Changing a minibinder against a cyanobacterial BLUF protein

The target was a BLUF domain-containing protein from Cyanophyceae.

Target sequence: MGWVMGLYRMTYISRAVPGLGYNDLRDIMGKSEVNNSHVGLTGLLCFGNSIFLQILEGSRQAISHTYHRILQDPRHHSAEIIAFDPVLQREFVQWSMKLVQIDEDSPEKMRRLYLKYSGEVAFMPETMTPAQCLQFMIDIDPARSGVKV

Starting binder sequence: MSAKEKVLSGMDRMLVRHAEAMEGMSAAGKLAYLQENDATRKREFRELIAKHGLKDEAAQREVREIEEEVWQGMMNVFAQKAAAEQ

Structure prediction before any mutation:
């Protein structure tokens, strides 16, 4: 009972360093895809307003080891764990890792989501609860918004 | 812009006005504001649908559902934040 390592989900935020560009984001996403695939992690990474919001799903050990590596990346700072809990199922099964950039050119649809999940008119994930972060990330997931099942 | 797009654009402006009216309130104050303005925002949105001539019933249901989900989302957020401030 107590020794069986179940499925976990971790949510964290962090702040990007000044000057982070598209090539940095592509590098982060590409390396995350490879690393996560090797250790059975799934997840989603959101970037906007110089803030990263990420969800990782998998074993407690794999998430913990991966988070230590993430903390060493000099392209962000001030990482904060929002939640790290056992869960019954993955929510982001389609992705070893997927990057979603907040689209500054389509603010109306995104503003609805900010209002719906944080009560704010802008992307401010630092003000969200664990549940708000999860539901926001589910709503922006391209596997759900772009696929009619 | 289509009628649906005009309605959604007007909806976004309406929701921002309500968010601005709550600026500076506590979480409990914002929840009370949303509760007190529930009938007002429904009337405002019905008027918006009529103003832009959105006649397709499926489209009307879609935009009403979006508007309702956002309003209830804000209610849930501030209810949770108000409880946490206890």
């Amino acid at each position: 009972m107590g020794w069986v390592m179940g499925l976990y989900r971790m949510t964290y935020i962090s702040r990007a360093v000044p000057g982070l560009g598209y090539n940095d984001l592509r590098d982060i996403m590409g390396k995350s895809e490879v690393n996560n695939s090797h250790v059975g992690l799934t997840g989603l990474l959101c970037f906007g307003n110089s803030i990263f919001l990420q969800i990782l799903e998998g074993s407690r050990q794999a998430i913990s080891h991966t988070y230590h590596r993430i903390l060493q990346d000099p392209r962000h700072h001030s990482a904060e764990i929002i939640a790290f809990d056992p869960v019954l199922q993955r929510e982001f099964v389609q992705w070893s890792m997927k990057l979603v950039q907040i689209d500054e050119d389509s603010p109306e649809k995104m503003r609805r989501l900010y209002l719906k999940y944080s009560g704010e008119v802008a992307f401010m994930p630092e003000t969200m609860t664990p549940a708000q972060c999860l539901q926001f990330m589910i709503d922006i997931d391209p596997a759900r918004s772009g696929v009619k099942v | 812009m289509s009628a649906k797009e005009k309605v959604l654009s007007g909806m976004d402006r309406m929701l921002v006005r309500h968010a601005e009216a709550m600026e500076g309130m506590s979480a409990a104050g914002k929840l009370a504001y949303l509760q007190e303005n529930d009938a007002t925002r429904k009337r405002e949105f019905r008027e918006l649908i009529a103003k832009h001539g959105l006649k397709d019933e499926a489209a009307q249901r879609e935009v009403r559902e979006i508007e309702e989900e956002v309003w209830q989302g804000m209610m849930n957020v501030f209810a949770q934040k108000a409880a946490a401030e206890q």

All structures and binding outcomes described here were computed, and none was measured.

The first design carried p.Val70Gln in binder helix 3, where valine rested against the target's Arg112 and Leu115. Predicted binding was far weaker than for the reference, the best design so far and here the starting sequence. Glutamine hydrogen-bonded to the Arg112 backbone but left Leu115, and binder Glu69 lost its salt bridge to target Lys116. The longer, polar side chain probably unsettled the fit.

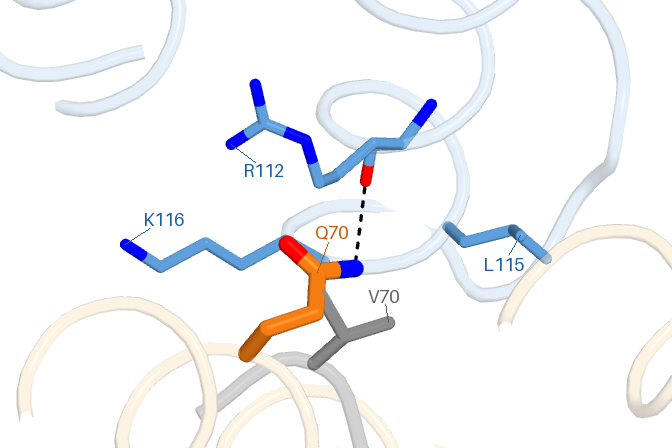
p.Val70Gln beside target Arg112, Leu115 and Lys116, with the old side chain gray, the new one orange and target residues blue. Throughout, dashed lines are the polar contacts of just the one model drawn; the discussion ignores those that don't recur across predictions.

The change p.Gly73Gln replaced a helix 3 glycine that only grazed target Lys116. Modelled binding suffered. Glutamine lay against Lys116, but binder Leu8 and Val70 lost contact with target Arg112 and Leu115, respectively. Glycine may have let the helices approach closely.

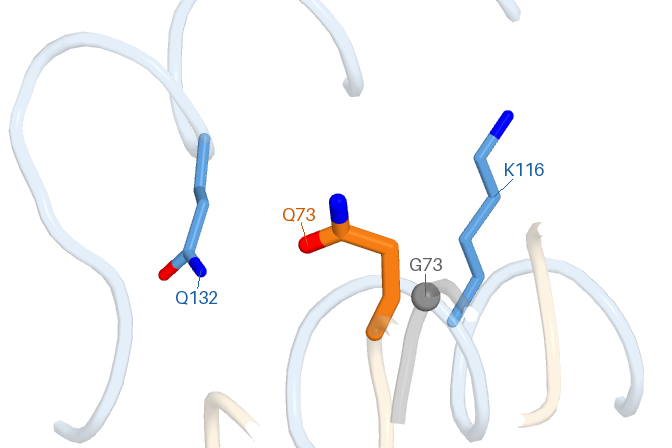
p.Gly73Gln beside target Lys116 and Gln132.

Next came p.Met74Ile with p.Gln80Met. Binder Met74 had leaned on target Leu115, and Gln80 had hydrogen-bonded to target Gln132. The reference was expected to remain the better binder. Isoleucine still reached Leu115, while Met80 traded the hydrogen bond for contact with target Thr129. Either that trade or the stiffer, branched isoleucine could have been responsible.

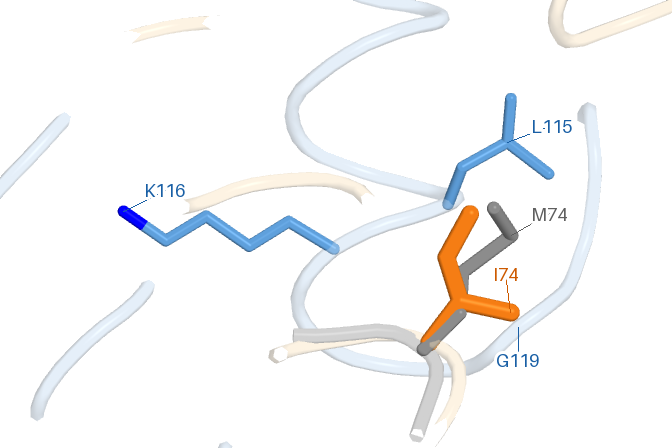
p.Met74Ile beside target Leu115, Lys116 and Gly119.

With p.Val77Lys, the change fell on a binder valine nestled against target Tyr117 and Ser118. The model suggested that it greatly hindered recognition of the target. No reliable bound arrangement emerged, perhaps because this snug site could not house a long, charged side chain.

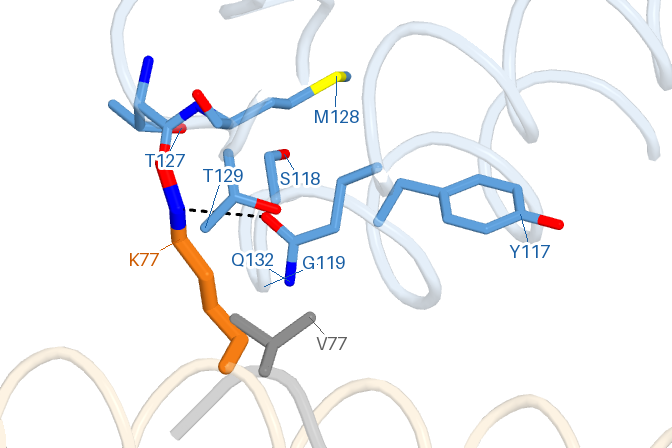
p.Val77Lys near target Tyr117, Ser118 and Gln132.

Another design paired p.Phe78Tyr with p.Lys81Arg. Binder Phe78 had covered target Gly119, while Lys81 only brushed target Ser118, Glu120 and Thr127. Set against the reference, the variant was predicted to bind tighter, and it became the new reference. Tyrosine added a hydrogen bond to the Gly119 backbone. Arginine formed a salt bridge with Glu120 and hydrogen bonds to Thr127 and the Ser118 backbone. Both side chains offered hydrogen-bond donors that plausibly suited this loop and its flanks, though their separate shares were unknown.

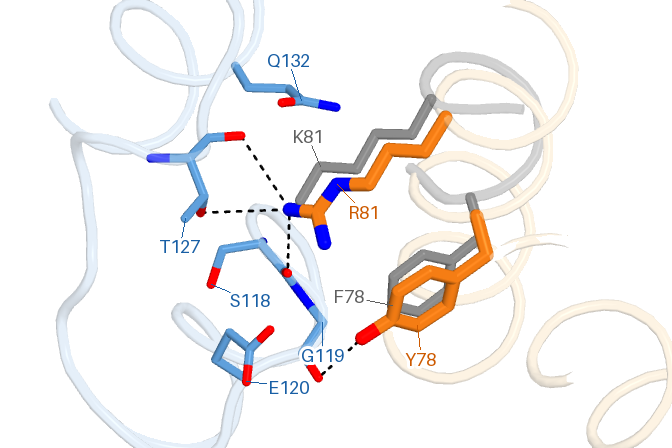
p.Phe78Tyr and p.Lys81Arg beside target Ser118, Gly119, Glu120 and Thr127.

The change p.Gln80Asn shortened the binder side chain that hydrogen-bonded to target Gln132. In computed binding, the advantage went to the reference. Asparagine hardly reached Gln132, so the same amide, one carbon shorter, apparently could not span the gap.

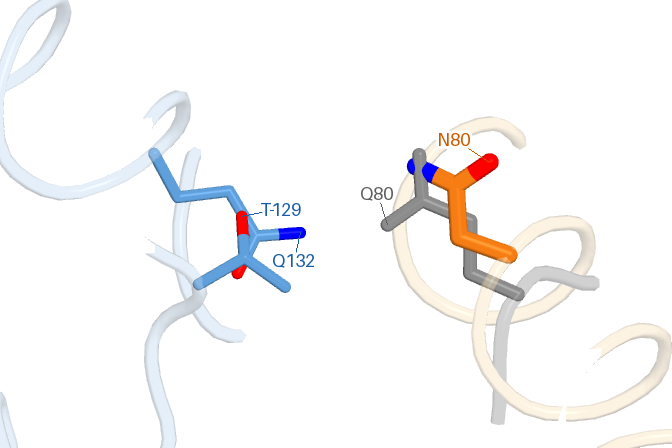
p.Gln80Asn beside target Thr129 and Gln132.

The following design combined p.Asp12Arg and p.Met74Trp. Asp12, in binder helix 1, had touched target Glu108 and formed a salt bridge with Arg112, while Met74 lay on target Leu115. Predicted binding strength was far below that of the reference, and the model could not place the binder with confidence. Arginine might have repelled Arg112, or tryptophan might have crowded Leu115.

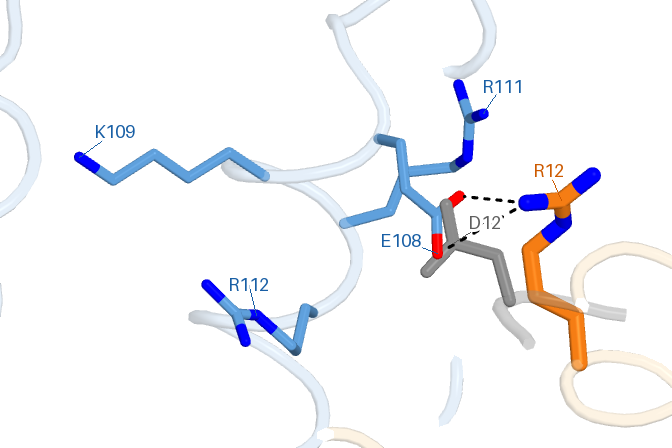
p.Asp12Arg beside target Glu108, Arg111 and Arg112.

Then p.Val70Met was tried with p.Tyr78Gln. The binder's valine had contacted target Arg112 and Leu115, and its tyrosine had covered and hydrogen-bonded to target Gly119. Modelled binding suffered badly, with no dependable complex to inspect. Extra length at position 70 and loss of the ring at 78 were both possible causes.

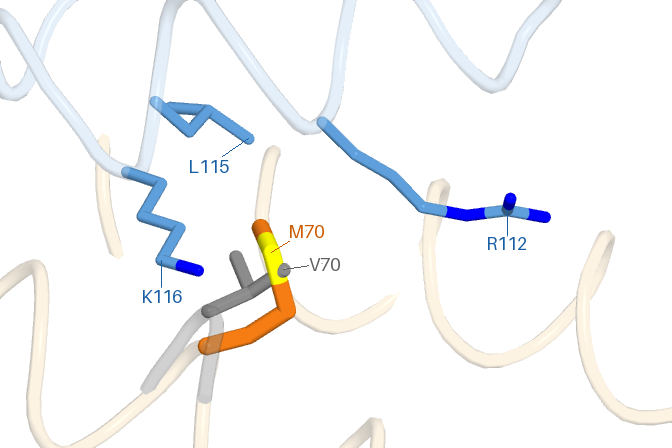
p.Val70Met beside target Arg112, Leu115 and Lys116.

The change p.Leu8Arg replaced a helix 1 leucine lying against target Arg112. The variant was expected roughly to match the reference, which was retained. The new arginine still lay against Arg112 despite their like charges. Its hydrocarbon stem may have stood in for leucine.

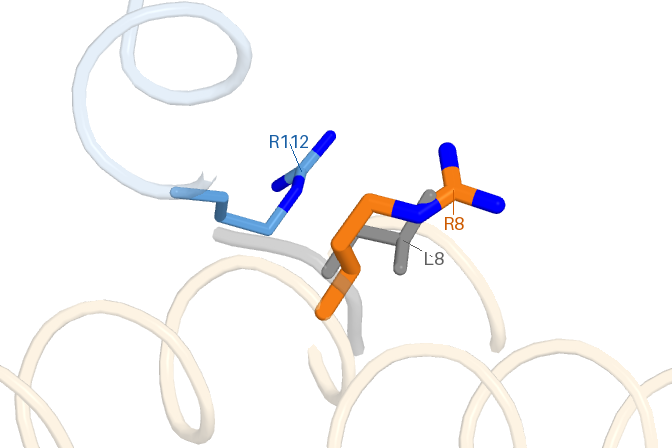
p.Leu8Arg beside target Arg112.

With p.Val70Asp, an acid replaced the binder valine touching target Arg112 and Leu115. The model suggested that this severely hindered recognition. Aspartate made salt bridges with target Arg112 and Lys116 but left Leu115. Stripping water from a charged group is costly, and here the new pairings probably did not repay that cost.

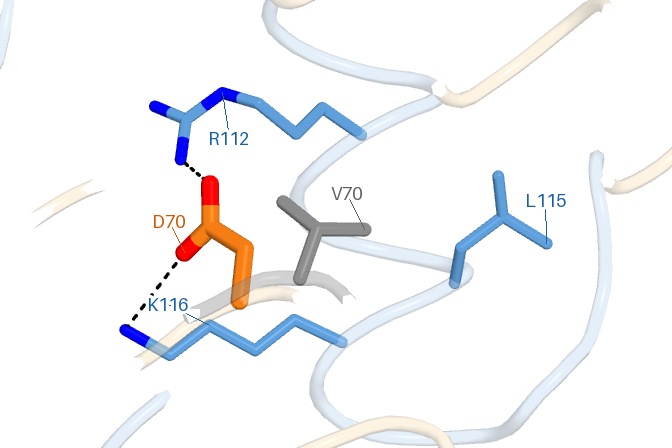
p.Val70Asp beside target Arg112, Leu115 and Lys116.

The change p.Asp12Ser removed the binder acid that sat against target Glu108 and paired with Arg112. Of variant and reference, the variant was the tighter predicted binder, and it took over as the reference. Serine hydrogen-bonded to Arg112 and the Glu108 backbone. Binder Ser9 gained a hydrogen bond to Glu108, and the Leu8 backbone gained one to Arg112, while Val70 shifted from Arg112 and Leu115 onto target Lys116. A small neutral residue likely relieved repulsion from Glu108 and let helix 1 settle, outweighing the lost salt bridge.

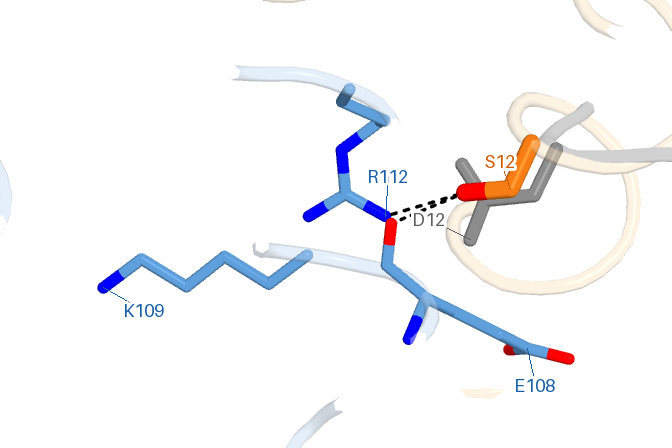
p.Asp12Ser beside target Glu108, Lys109 and Arg112.

In binder helix 2, p.Ala50Glu altered a residue with no lasting target contact. Computed binding was about a tie, and the reference stayed. Glutamate made no lasting contact either, presumably because it lay away from the interface.

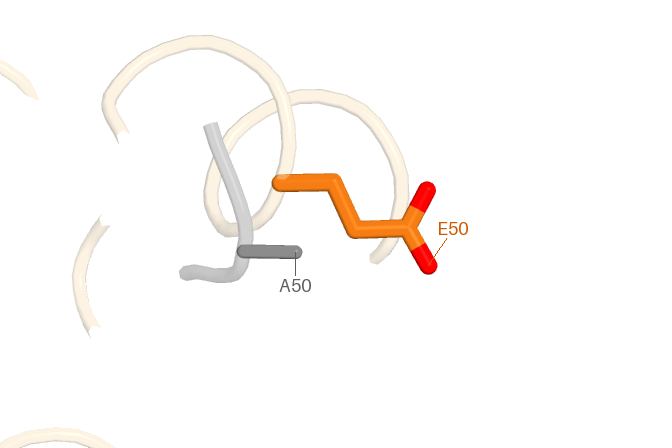
p.Ala50Glu, with no target residue near enough to draw.

Next, p.Glu69Asp accompanied p.Arg81Met. Binder Glu69 had formed a salt bridge with target Lys116, and Arg81 had engaged target Ser118, Glu120 and Thr127. Binding strength seemed lower than for the reference in the prediction. The shorter aspartate scarcely reached Lys116, and methionine kept no steady hold on the target. Either loss of polar contact could have explained the decline.

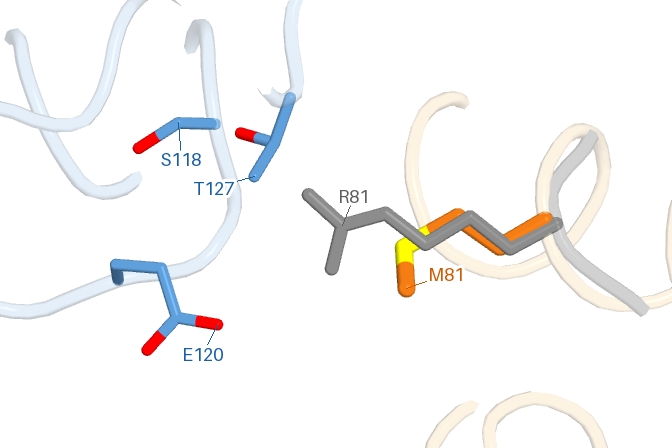
p.Arg81Met beside target Ser118, Glu120 and Thr127.

A further design joined p.Ser9Pro to p.Gly73Phe. Binder Ser9 had hydrogen-bonded to target Glu108, and Gly73 had skimmed target Lys116. Modelled binding deteriorated sharply, and no trustworthy arrangement was found. Proline lacks a hydroxyl and could have distorted helix 1, while phenylalanine may have been too bulky for glycine's space.

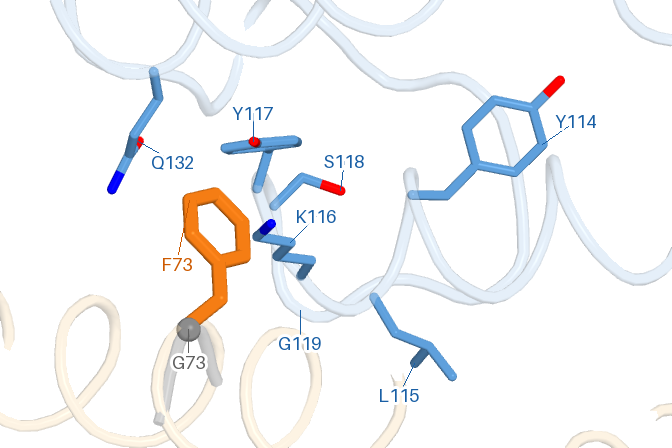
p.Gly73Phe, laid onto the earlier design's pose, near target Leu115, Lys116 and Tyr117.

The changes p.Val70Glu and p.Gly73Asp put acids where the binder's valine pressed on target Lys116 and its glycine grazed it. The reference was expected to be the far better binder. The variant had no convincing placement. Despite the positive target residues nearby, these closely fitted positions seemed ill-suited to larger, charged groups.

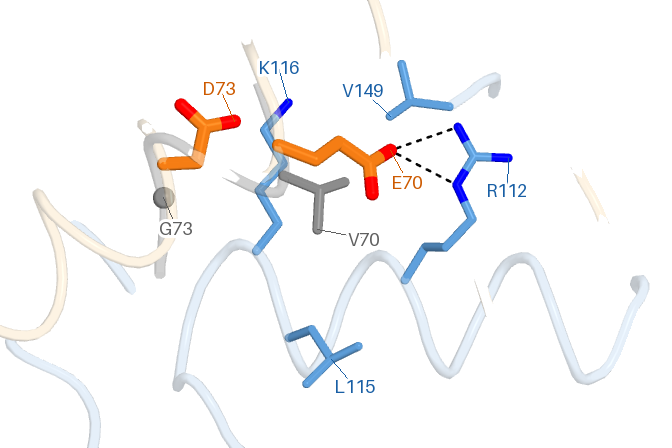
p.Val70Glu and p.Gly73Asp beside target Arg112, Leu115 and Lys116.

In binder helix 1, p.Ser12Val was combined with p.Ala19Tyr. Serine had hydrogen-bonded to target Glu108 and Arg112, while alanine had only faint contact with target Leu115 and Val121. The model suggested that recognition was essentially unaffected, so neither change was kept. Valine rested against target Glu108, Arg111 and Arg112, and tyrosine lay on Leu115 and Val121 and hydrogen-bonded to target Glu120. These gains may have offset the loss of serine's hydrogen bonds and of binder Leu8's hold on Arg112.

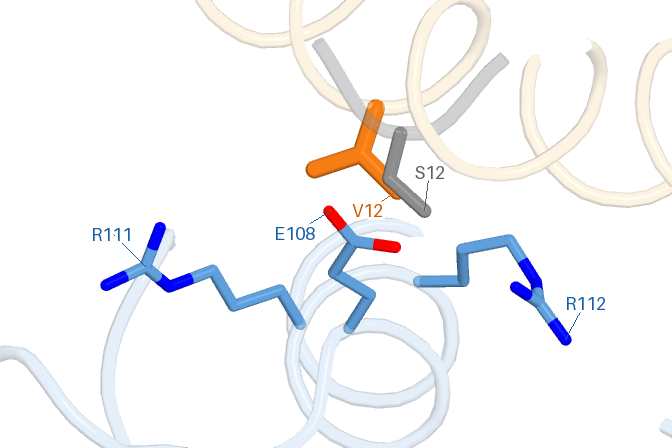
p.Ser12Val beside target Glu108, Arg111 and Arg112.

The change p.Val77Asp came with p.Arg81Ser. Binder Val77 had rested on target Ser118, and Arg81 had bonded to target Ser118, Glu120 and Thr127. Compared with the reference, the variant was predicted to bind far more weakly. The binder moved to a different site, where Asp77 hydrogen-bonded to the backbone of target Ser78 and Ala79, and Ser81 to target Gln72 and the His68 backbone. The move suggested that the pair had undermined the original interface.

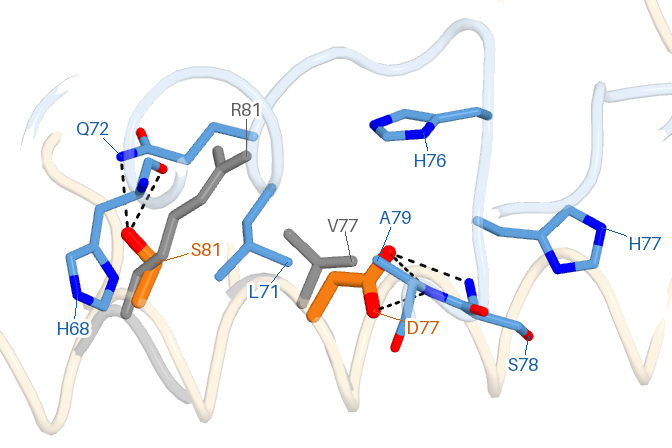
p.Val77Asp and p.Arg81Ser, with the old binder laid onto the new pose, near target His68, Gln72, Ser78 and Ala79.

The best design overall carried p.Asp12Ser, p.Phe78Tyr and p.Lys81Arg. It was predicted to bind far better than the starting design, with a confidently modelled interface.

Final binder sequence: MSAKEKVLSGMSRMLVRHAEAMEGMSAAGKLAYLQENDATRKREFRELIAKHGLKDEAAQREVREIEEEVWQGMMNVYAQRAAAEQ

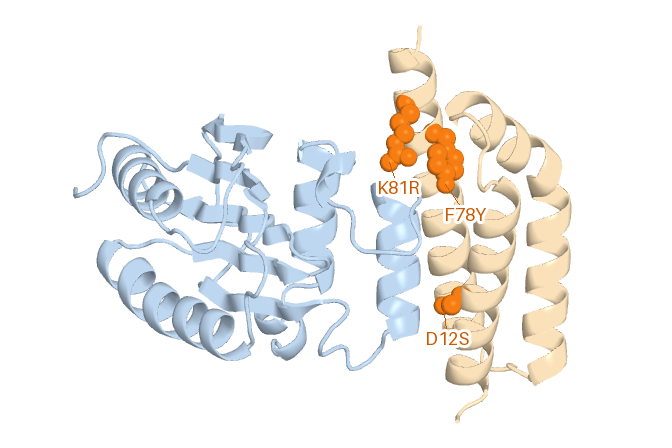
The final complex, with the target pale blue, the binder pale orange and the side chains that differ from the start as orange spheres.

The predictions favored a binder that held target Glu108 through Glu120, along with Thr127 and Gln132, using helices 1 and 3. In helix 1, they preferred a small neutral residue at 12, with serines at 9 and 12 hydrogen-bonding around target Glu108 and Arg112. Binder Leu8, Met11, Leu15 and Val16 supplied nonpolar contact with the target's arginines, although position 8 also tolerated arginine.

In helix 3, they favored a compact, uncharged center of Val70, Gly73, Met74 and Val77 against target Leu115 through Ser118. Around it, they favored polar side chains with enough reach: Glu69 for target Lys116, Tyr78 for the Gly119 backbone, Gln80 for Gln132, and Arg81 for Ser118, Glu120 and Thr127. Support for Glu69, Met74, Tyr78 and Arg81 came only from paired changes. The predictions argued against shortening those polar side chains, and against added bulk or charge at 70, 73 and 77, even where a new salt bridge could form.